Engineer: The target is peroxisomal membrane protein 11C from Cucujiformia.

Target sequence: MLMKVLDEICLLLETYKGRDKILRTLCYTTRLIGGLQENQEIAKKLLRFSSVMSDTRATLRLLDDLPMLQYNIQYGFGSQEPDKFMAQLGVLTNVIDQVYFPIEKMAWLAEHNLISGVNNSKWDTASSICWVLSIYLTLTKTLRYIAVLRKHEKCNSK

Starting minibinder: MEKKEKKSFVKRLKKKSDYFSSKNPKGSPIDQLIATILQIIIDKFVKDEDIYIILKVILDIYVLIVDIKDLI

Predicted structure:
């Protein structure tokens, strides 16, 4: 039983994306527990730990724009999508995703005082807007795909 | 043919989700933790493409609500 749990955790840790999910979970869990602690000394330590994990994730994300570029180039103009509307949504989403990472980099540099004259809050807000817009477009594309599948199911069931 | 198209679509959803992980956790830790755990569960344990697409829509709606709330 214990070895099965250890095996699953190790499989997750052997990939970058699995490791990121573990760090993200750890970050949020310690932040939640730290916010609930009445002992200020313990709360301070837990929130510090969460901050270190969050900083580690942010630093690792600086390297994500090249894999994203490769994906976006392979996606192209969306000819693999069922219709043109989904292709246009996919391309728009990919453009926004590609712009997101440079904006996040600017926010990261300003946060760590590596560049001057840059307002970290403004750039962080811009990256949040890109993030929300990307999710909205992805949701719209996925809902469109469900509608396309429902049309095909009606025709096939007759 | 249609099954191959569904698999390709699900593969693209999973790949984008892997690259575009959740943003800086400035909002509620519990909301972000719930979204993280649900995404891991959906990606790892759901094998049926139809079920995955539906669950992904539900998760994306939840994440959108949480992130808009945090943006305000």
């Amino acid at each position: 039983m214990l070895m099965k749990v250890l095996d699953e955790i190790c499989l997750l840790l052997e990939t970058y994306k699995g490791r990121d999910k573990i760090l993200r979970t750890l970050c949020y869990t310690t932040r939640l527990i730290g916010g609930l602690q009445e002992n200020q000394e313990i709360a301070k330590k837990l929130l510090r730990f969460s901050s270190v994990m969050s900083d580690t994730r942010a630093t690792l994300r600086l390297l994500d724009d090249l894999p994203m570029l490769q994906y976006n180039i392979q996606y192209g103009f969306g000819s693999q999508e069922p219709d043109k509307f989904m292709a246009q949504l996919g391309v728009l989403t990919n453009v926004i995703d590609q712009v997101y990472f440079p904006i996040e980099k600017m926010a990261w540099l300003a946060e760590h005082n590596l560049i001057s004259g840059v307002n970290n809050s403004k750039w962080d807000t811009a990256s949040s807007i890109c993030w929300v817009l990307s999710i909205y477009l992805t949701l719209t594309k996925t809902l469109r795909y469900i509608a396309v599948l429902r049309k095909h199911e009606k025709c096939n069931s007759k | 043919m249609e099954k191959k198209e569904k698999k390709s679509f699900v593969k693209r959803l999973k790949k984008k989700s892997d690259y575009f992980s959740s943003k800086n956790p400035k909002g509620s830790p519990i909301d972000q933790l719930i979204a993280t755990i649900l995404q891991i569960i959906i990606d790892k344990f759901v094998k049926d493409e139809d079920i995955y697409i539906i669950l992904k829509v539900i998760l994306d709606i939840y994440v959108l609500i949480v992130d808009i709330k945090d943006l305000i």

Analyst: All the structures and binding outcomes we discuss are computed, not measured.

Engineer: The first mutant is Arg12Leu + Ser21Tyr + Leu71Val. Binder Arg12 touches target Tyr75 and pairs with Glu81, Ser21 grazes target Asp20, Arg24, Arg57 and Trp131, and Leu71 meets target Ile129. Would it bind less well than the starting design, our template?

Analyst: Yes, far less well by prediction, with no reliable pose. Tyrosine may crowd the serine's site, but any of the three could be responsible.

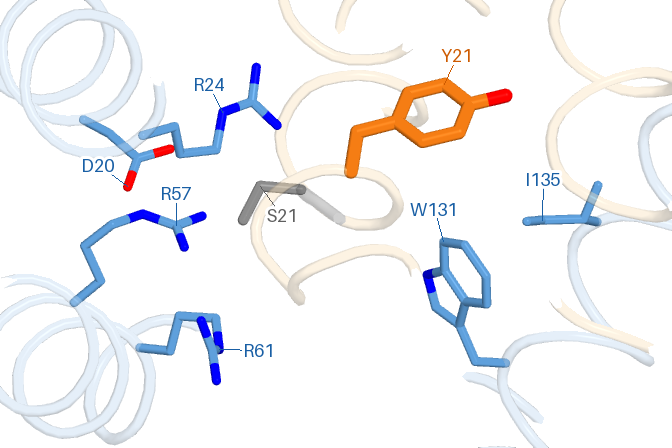
Ser21Tyr near target Asp20, Arg24, Arg57 and Trp131, with the old side chain gray, the new one orange and target residues blue. Only one of the repeated predictions is pictured each time, with dashes for its possible hydrogen bonds; the description keeps to bonds found in a majority of the models.

Engineer: Binder Lys16 lies against target Met68 and Tyr71, hydrogen-bonds to Asn94 and forms a salt bridge with Asp97. Should I expect Lys16Tyr to boost binding?

Analyst: No, expect a steep decline, with no dependable pose. This site probably needs a flexible, positive side chain to meet target Asp97.

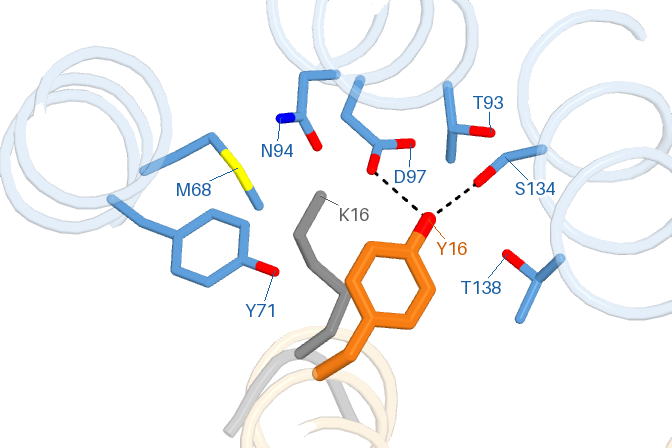
Lys16Tyr with target Met68, Tyr71, Asn94 and Asp97.

Engineer: Binder Asp18 contacts target Lys17 and Lys21, and Phe20 nestles among target Asp97, Tyr100, Phe101, Trp131 and Ser134. Thr36 and Asp67 hydrogen-bond to target Arg24 and Trp131, respectively. Would Asp18Glu + Phe20Leu + Thr36Arg + Asp67Thr hurt the grip?

Analyst: Yes, it is predicted to weaken it, and the pose is uncertain. Arg36 might repel target Arg24, though nothing isolates that effect.

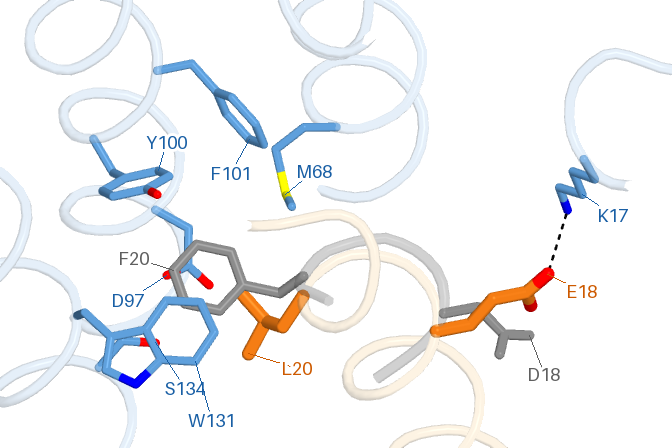
Phe20Leu and Asp18Glu with target Lys17, Tyr100, Phe101 and Trp131.

Engineer: Lys16Leu + Phe20Lys + Gln32Ile + Leu33Ser revisits binder positions 16 and 20. Gln32 and Leu33 both rest on target Tyr28, and Leu33 also on Thr25. Would it bind less well than the template?

Analyst: Yes, much less well in the model, which finds no convincing placement. Losing the salt bridge to target Asp97 and putting a charge among aromatic rings are both plausible causes.

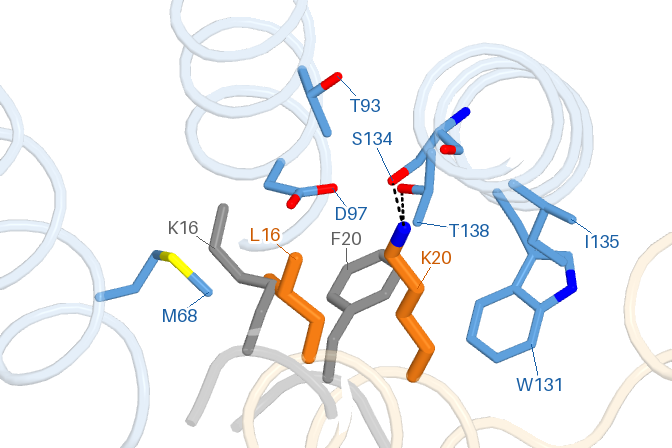
Phe20Lys and Lys16Leu with target Met68, Asp97, Trp131 and Ser134.

Engineer: Should I expect a boost from Arg12Asn + Lys23Glu + Pro25Asp + Asp50Glu? Besides Arg12, it replaces loop residue Lys23, which contacts target Tyr28, Tyr100, Asp124, Ser127, Ser128 and Trp131. Pro25 touches target Tyr28 and Arg31, and Asp50 brushes target Leu149.

Analyst: No, expect little change. Glu23 and Asp25 form salt bridges with target Arg57 and Arg31, respectively, and both hydrogen-bond to Ser54, perhaps offsetting the lost contacts. Asn12 meets target Tyr71, while Glu50 nears the like-charged target Glu153. The template stays.

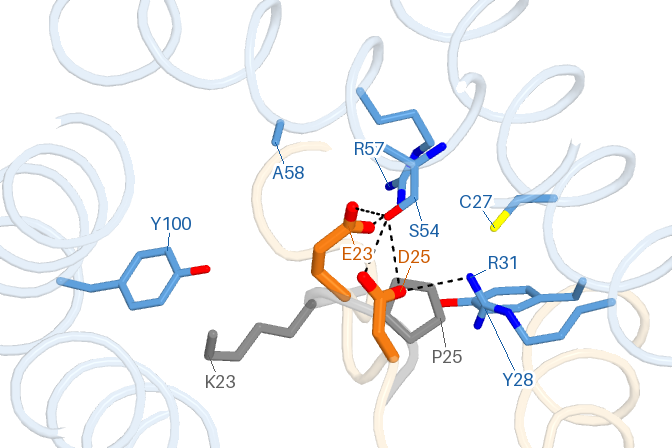
Lys23Glu and Pro25Asp with target Arg31, Ser54 and Arg57.

Engineer: Would Glu2Lys + Asp18Ser + Leu33Ile + Val57Leu hurt the grip? Binder Glu2 touches target His152, Asp18 pairs with target Lys21, Leu33 covers target Thr25 and Tyr28, and Val57 fits against target Leu139, Thr142 and Leu143.

Analyst: Yes, predicted binding drops sharply, leaving no trustworthy pose. Serine gives up a salt bridge, and the reshaped hydrophobic side chains may fit poorly.

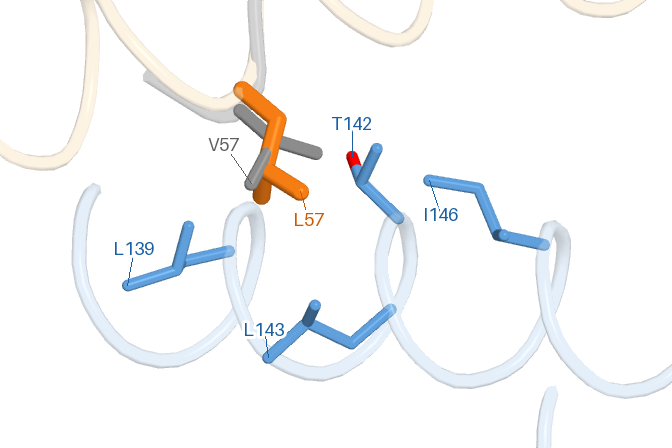
Val57Leu with target Leu139, Thr142, Leu143 and Ile146.

Engineer: Asp18Thr + Phe20Asp + Pro29Phe + Leu33Lys changes three of those earlier positions plus binder Pro29, which sits against target Arg31 and Leu32. Would it bind less well?

Analyst: Yes, the predicted loss is large, and no pose is reliable. Charging two hydrophobic contact residues is probably costly, though the other replacements may contribute.

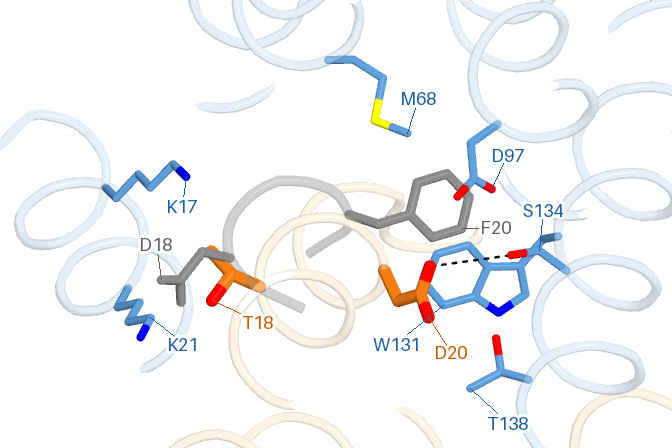
Phe20Asp and Asp18Thr with target Lys17, Lys21, Asp97 and Trp131.

Engineer: Binder Glu2, at the start of the first helix, leans on target His152. Should I expect Glu2Ile alone to boost binding?

Analyst: Yes, a boost is likely. Ile2 keeps that contact, while binder Leu71 loses its packing on target Ile129. A nonpolar side chain may suit the histidine ring, but the contacts don't really explain the gain. This becomes the template.

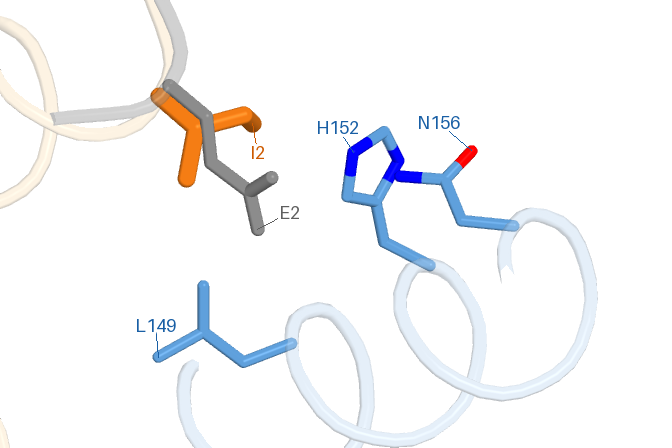
Glu2Ile with target Leu149, His152 and Asn156.

Engineer: Would Asn24Gln + Pro29Lys + Gln32His hurt the grip? Binder Asn24 skims target Tyr28, Gln32 rests on it, and Pro29 touches target Arg31 and Leu32.

Analyst: Yes, the model has it weakening. Gln24 reaches target Tyr28 and Ser54, but Lys29 and His32 make no lasting contact. Binder Ser22, Lys26 and Ile40 also lose contacts, suggesting that the loop and second helix sit less snugly.

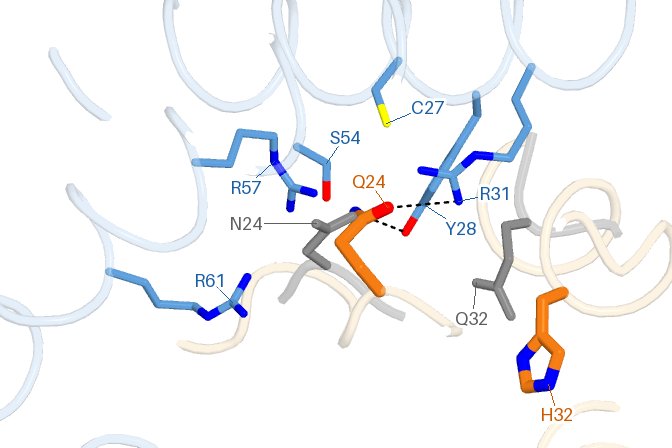
Asn24Gln and Gln32His with target Tyr28, Arg31 and Ser54.

Engineer: Next is Lys15Phe + Phe20Leu + Phe45Tyr + Asp60Phe. Binder Lys15 touches target Tyr71, and Phe20 touches target Asp97, Tyr100, Trp131 and Ser134. Phe45 has no stable partner, and Asp60 grazes target Ile135, Thr138 and Leu139. Would it bind less well?

Analyst: No, it is predicted to bind better. Phe15 covers target Met68 and Tyr71, Leu20 meets target Trp131, Ser134, Ile135 and Thr138, and Phe60 lies on target Thr138 and Leu139. Tyr45 stays unengaged. Swapping charges for rings on largely nonpolar surfaces plausibly helps. All four enter the template.

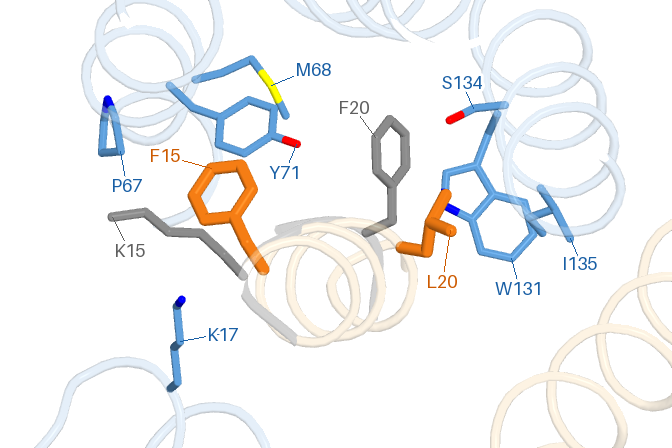
Phe20Leu and Lys15Phe with target Met68, Tyr71, Trp131 and Ile135.

Engineer: With binder Leu20 against target Trp131, Ser134, Ile135 and Thr138, should I expect Leu20Trp to boost binding?

Analyst: No, expect about the same. Trp20 keeps those neighbours and hydrogen-bonds to target Trp131 and Ser134, but binder Phe60 loses its packing, which may cancel any benefit. Leu20 stays.

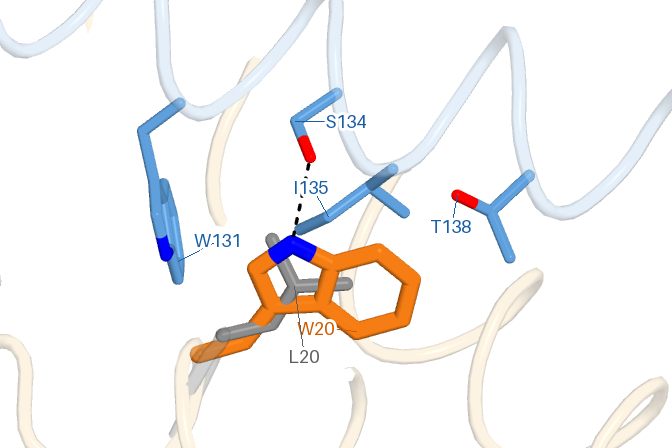
Leu20Trp with target Trp131, Ser134, Ile135 and Thr138.

Engineer: Would Lys23Arg + Gln39Asp + Asp67Gln hurt the grip? Binder Lys23 contacts target Tyr100, Asp124, Ser127 and Trp131, Gln39 touches target Lys21, and Asp67 brushes target Trp131, Val132 and Ile135.

Analyst: Yes, predicted binding weakens. Arg23 turns toward target Asp64, Asp65 and Glu104, forming salt bridges but approaching the positive Arg61 and Lys105. Asp39 pairs with target Arg24, and Gln67 meets target Trp131. Binder Asp18 loses its bridge to target Lys21 and Ile68 leaves target Val132, so the losses may outweigh the new pairs.

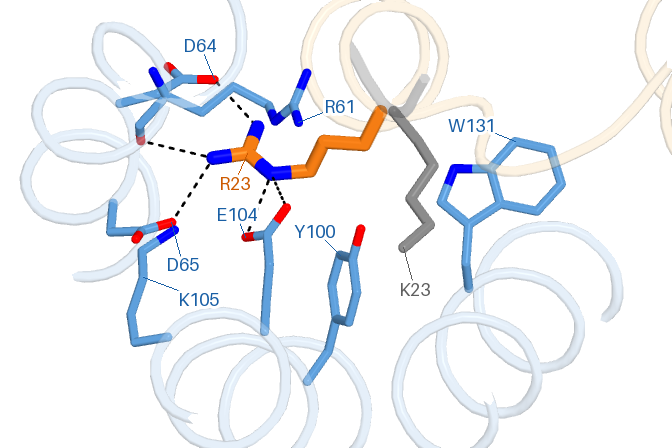
Lys23Arg with target Arg61, Asp64, Asp65, Glu104 and Lys105.

Engineer: Leu20Phe restores the original ring where binder Leu20 meets target Trp131, Ser134, Ile135 and Thr138. Would it bind less well?

Analyst: No, about as well by prediction. Phe20 touches the same four residues, so the site seems to accept several large hydrophobic side chains. The earlier four-replacement gain therefore probably owes little to Leu20, although it stays in the template.

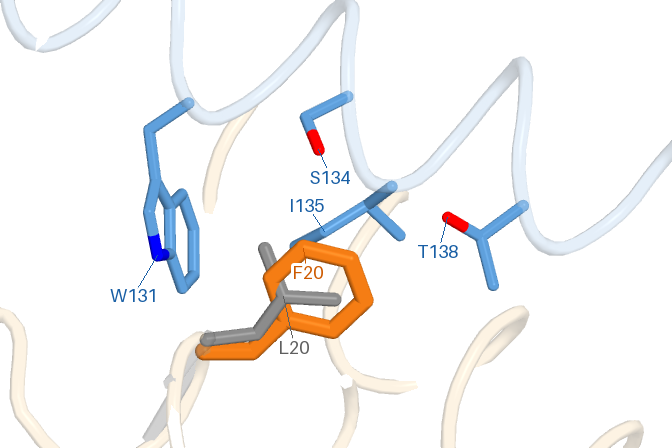
Leu20Phe with target Trp131, Ser134, Ile135 and Thr138.

Engineer: Binder Lys6 lies along target Leu149. Should I expect Lys6Ala to boost binding?

Analyst: No, expect a decline. Ala6 only grazes target Tyr145, and binder Ile68 loses target Val132. Lysine's long carbon chain probably provides packing that alanine cannot.

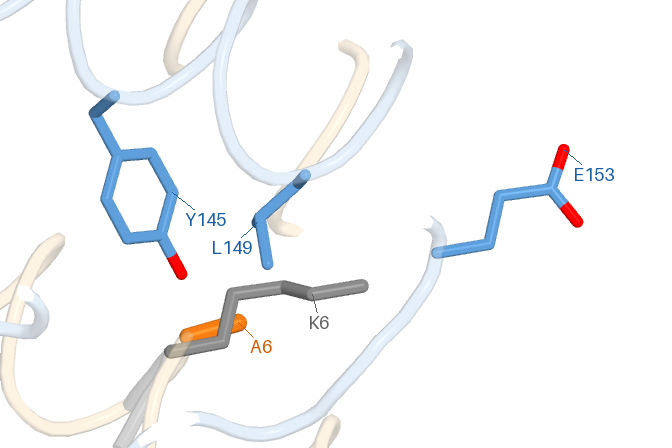
Lys6Ala with target Tyr145, Leu149 and Glu153.

Engineer: Would Lys23Arg + Gln39Asp + Ile54Tyr hurt the grip? Binder Lys23 again starts beside target Asp124 and Trp131, and Gln39 beside target Lys21. Ile54 has no consistent partner.

Analyst: No, it is predicted to improve it. Here Arg23 pairs with target Asp124, hydrogen-bonds to Ser127 and Ser128, and lies on Trp131. Asp39 pairs with target Lys21, and Tyr54 reaches target Ile146. The first two replacements fared worse alongside Asp67Gln, so the difference points to adding Tyr54, keeping Asp67, or both. All three join the template.

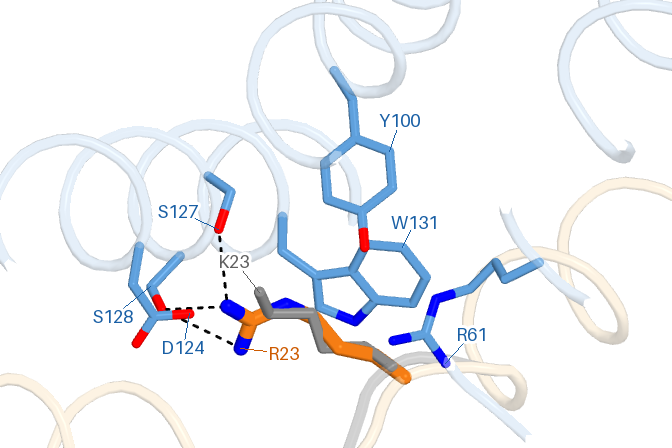
Lys23Arg with target Asp124, Ser127, Ser128 and Trp131.

Engineer: Binder Leu71 only lightly touches target Ser128, Ile129 and Val132. Would Leu71Ala bind less well?

Analyst: Yes, less well in the model. Ala71 makes no lasting contact, and binder Arg23 loses its bridge to target Asp124. The leucine may help seat the binder despite its light touch.

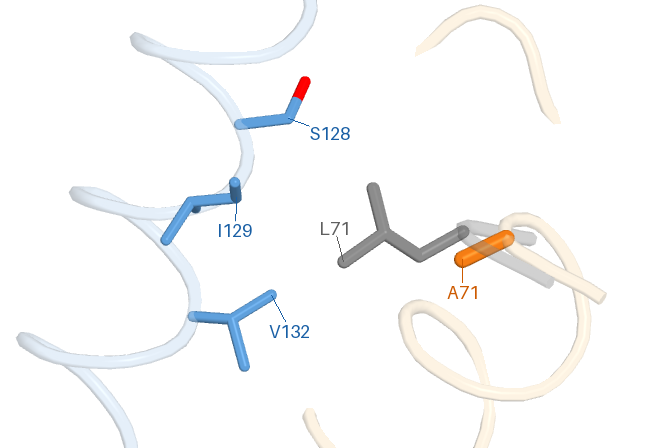
Leu71Ala with target Ser128, Ile129 and Val132.

Engineer: Which design is best overall?

Analyst: The current template, carrying Glu2Ile + Lys15Phe + Phe20Leu + Lys23Arg + Gln39Asp + Phe45Tyr + Ile54Tyr + Asp60Phe. It is predicted to bind far better than the start, with a confidently modelled interface.

Final sequence: MIKKEKKSFVKRLKFKSDYLSSRNPKGSPIDQLIATILDIIIDKYVKDEDIYIYLKVILFIYVLIVDIKDLI

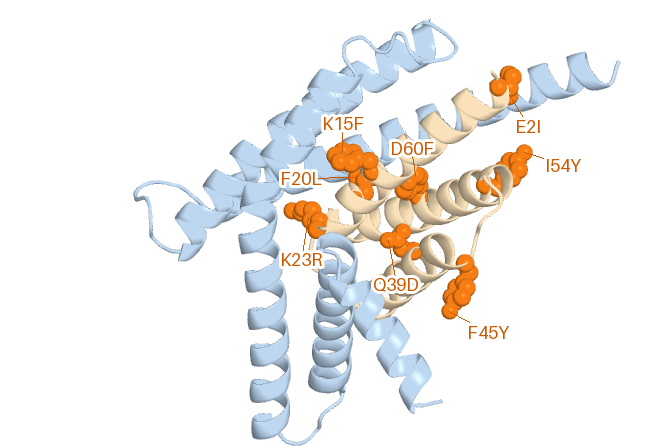
The whole final complex, with the target pale blue, the binder pale orange and side chains that differ from the start as orange spheres.

Engineer: What does this target want from a binder?

Analyst: The predictions favor hydrophobic coverage of the target stretch from Trp131 to Leu149. Binder position 20 takes leucine, phenylalanine or tryptophan, while Phe9, Tyr54, Val57, Phe60 and Leu64 extend the packing. Elsewhere, Phe15 covers target Met68 and Tyr71, Pro29 and Leu33 flank target Tyr28, and isoleucine beats glutamate at binder position 2.

They also favor matched charges: binder Lys16 at target Asp97, Arg23 at target Asp124, and Asp18, Asp39 and Asp43 around target Lys21. They argue against tyrosine at binder position 16 and alanine at 6 or 71. Charges at binder positions 20, 29 and 33 also look unfavorable, though that evidence comes only from combined replacements.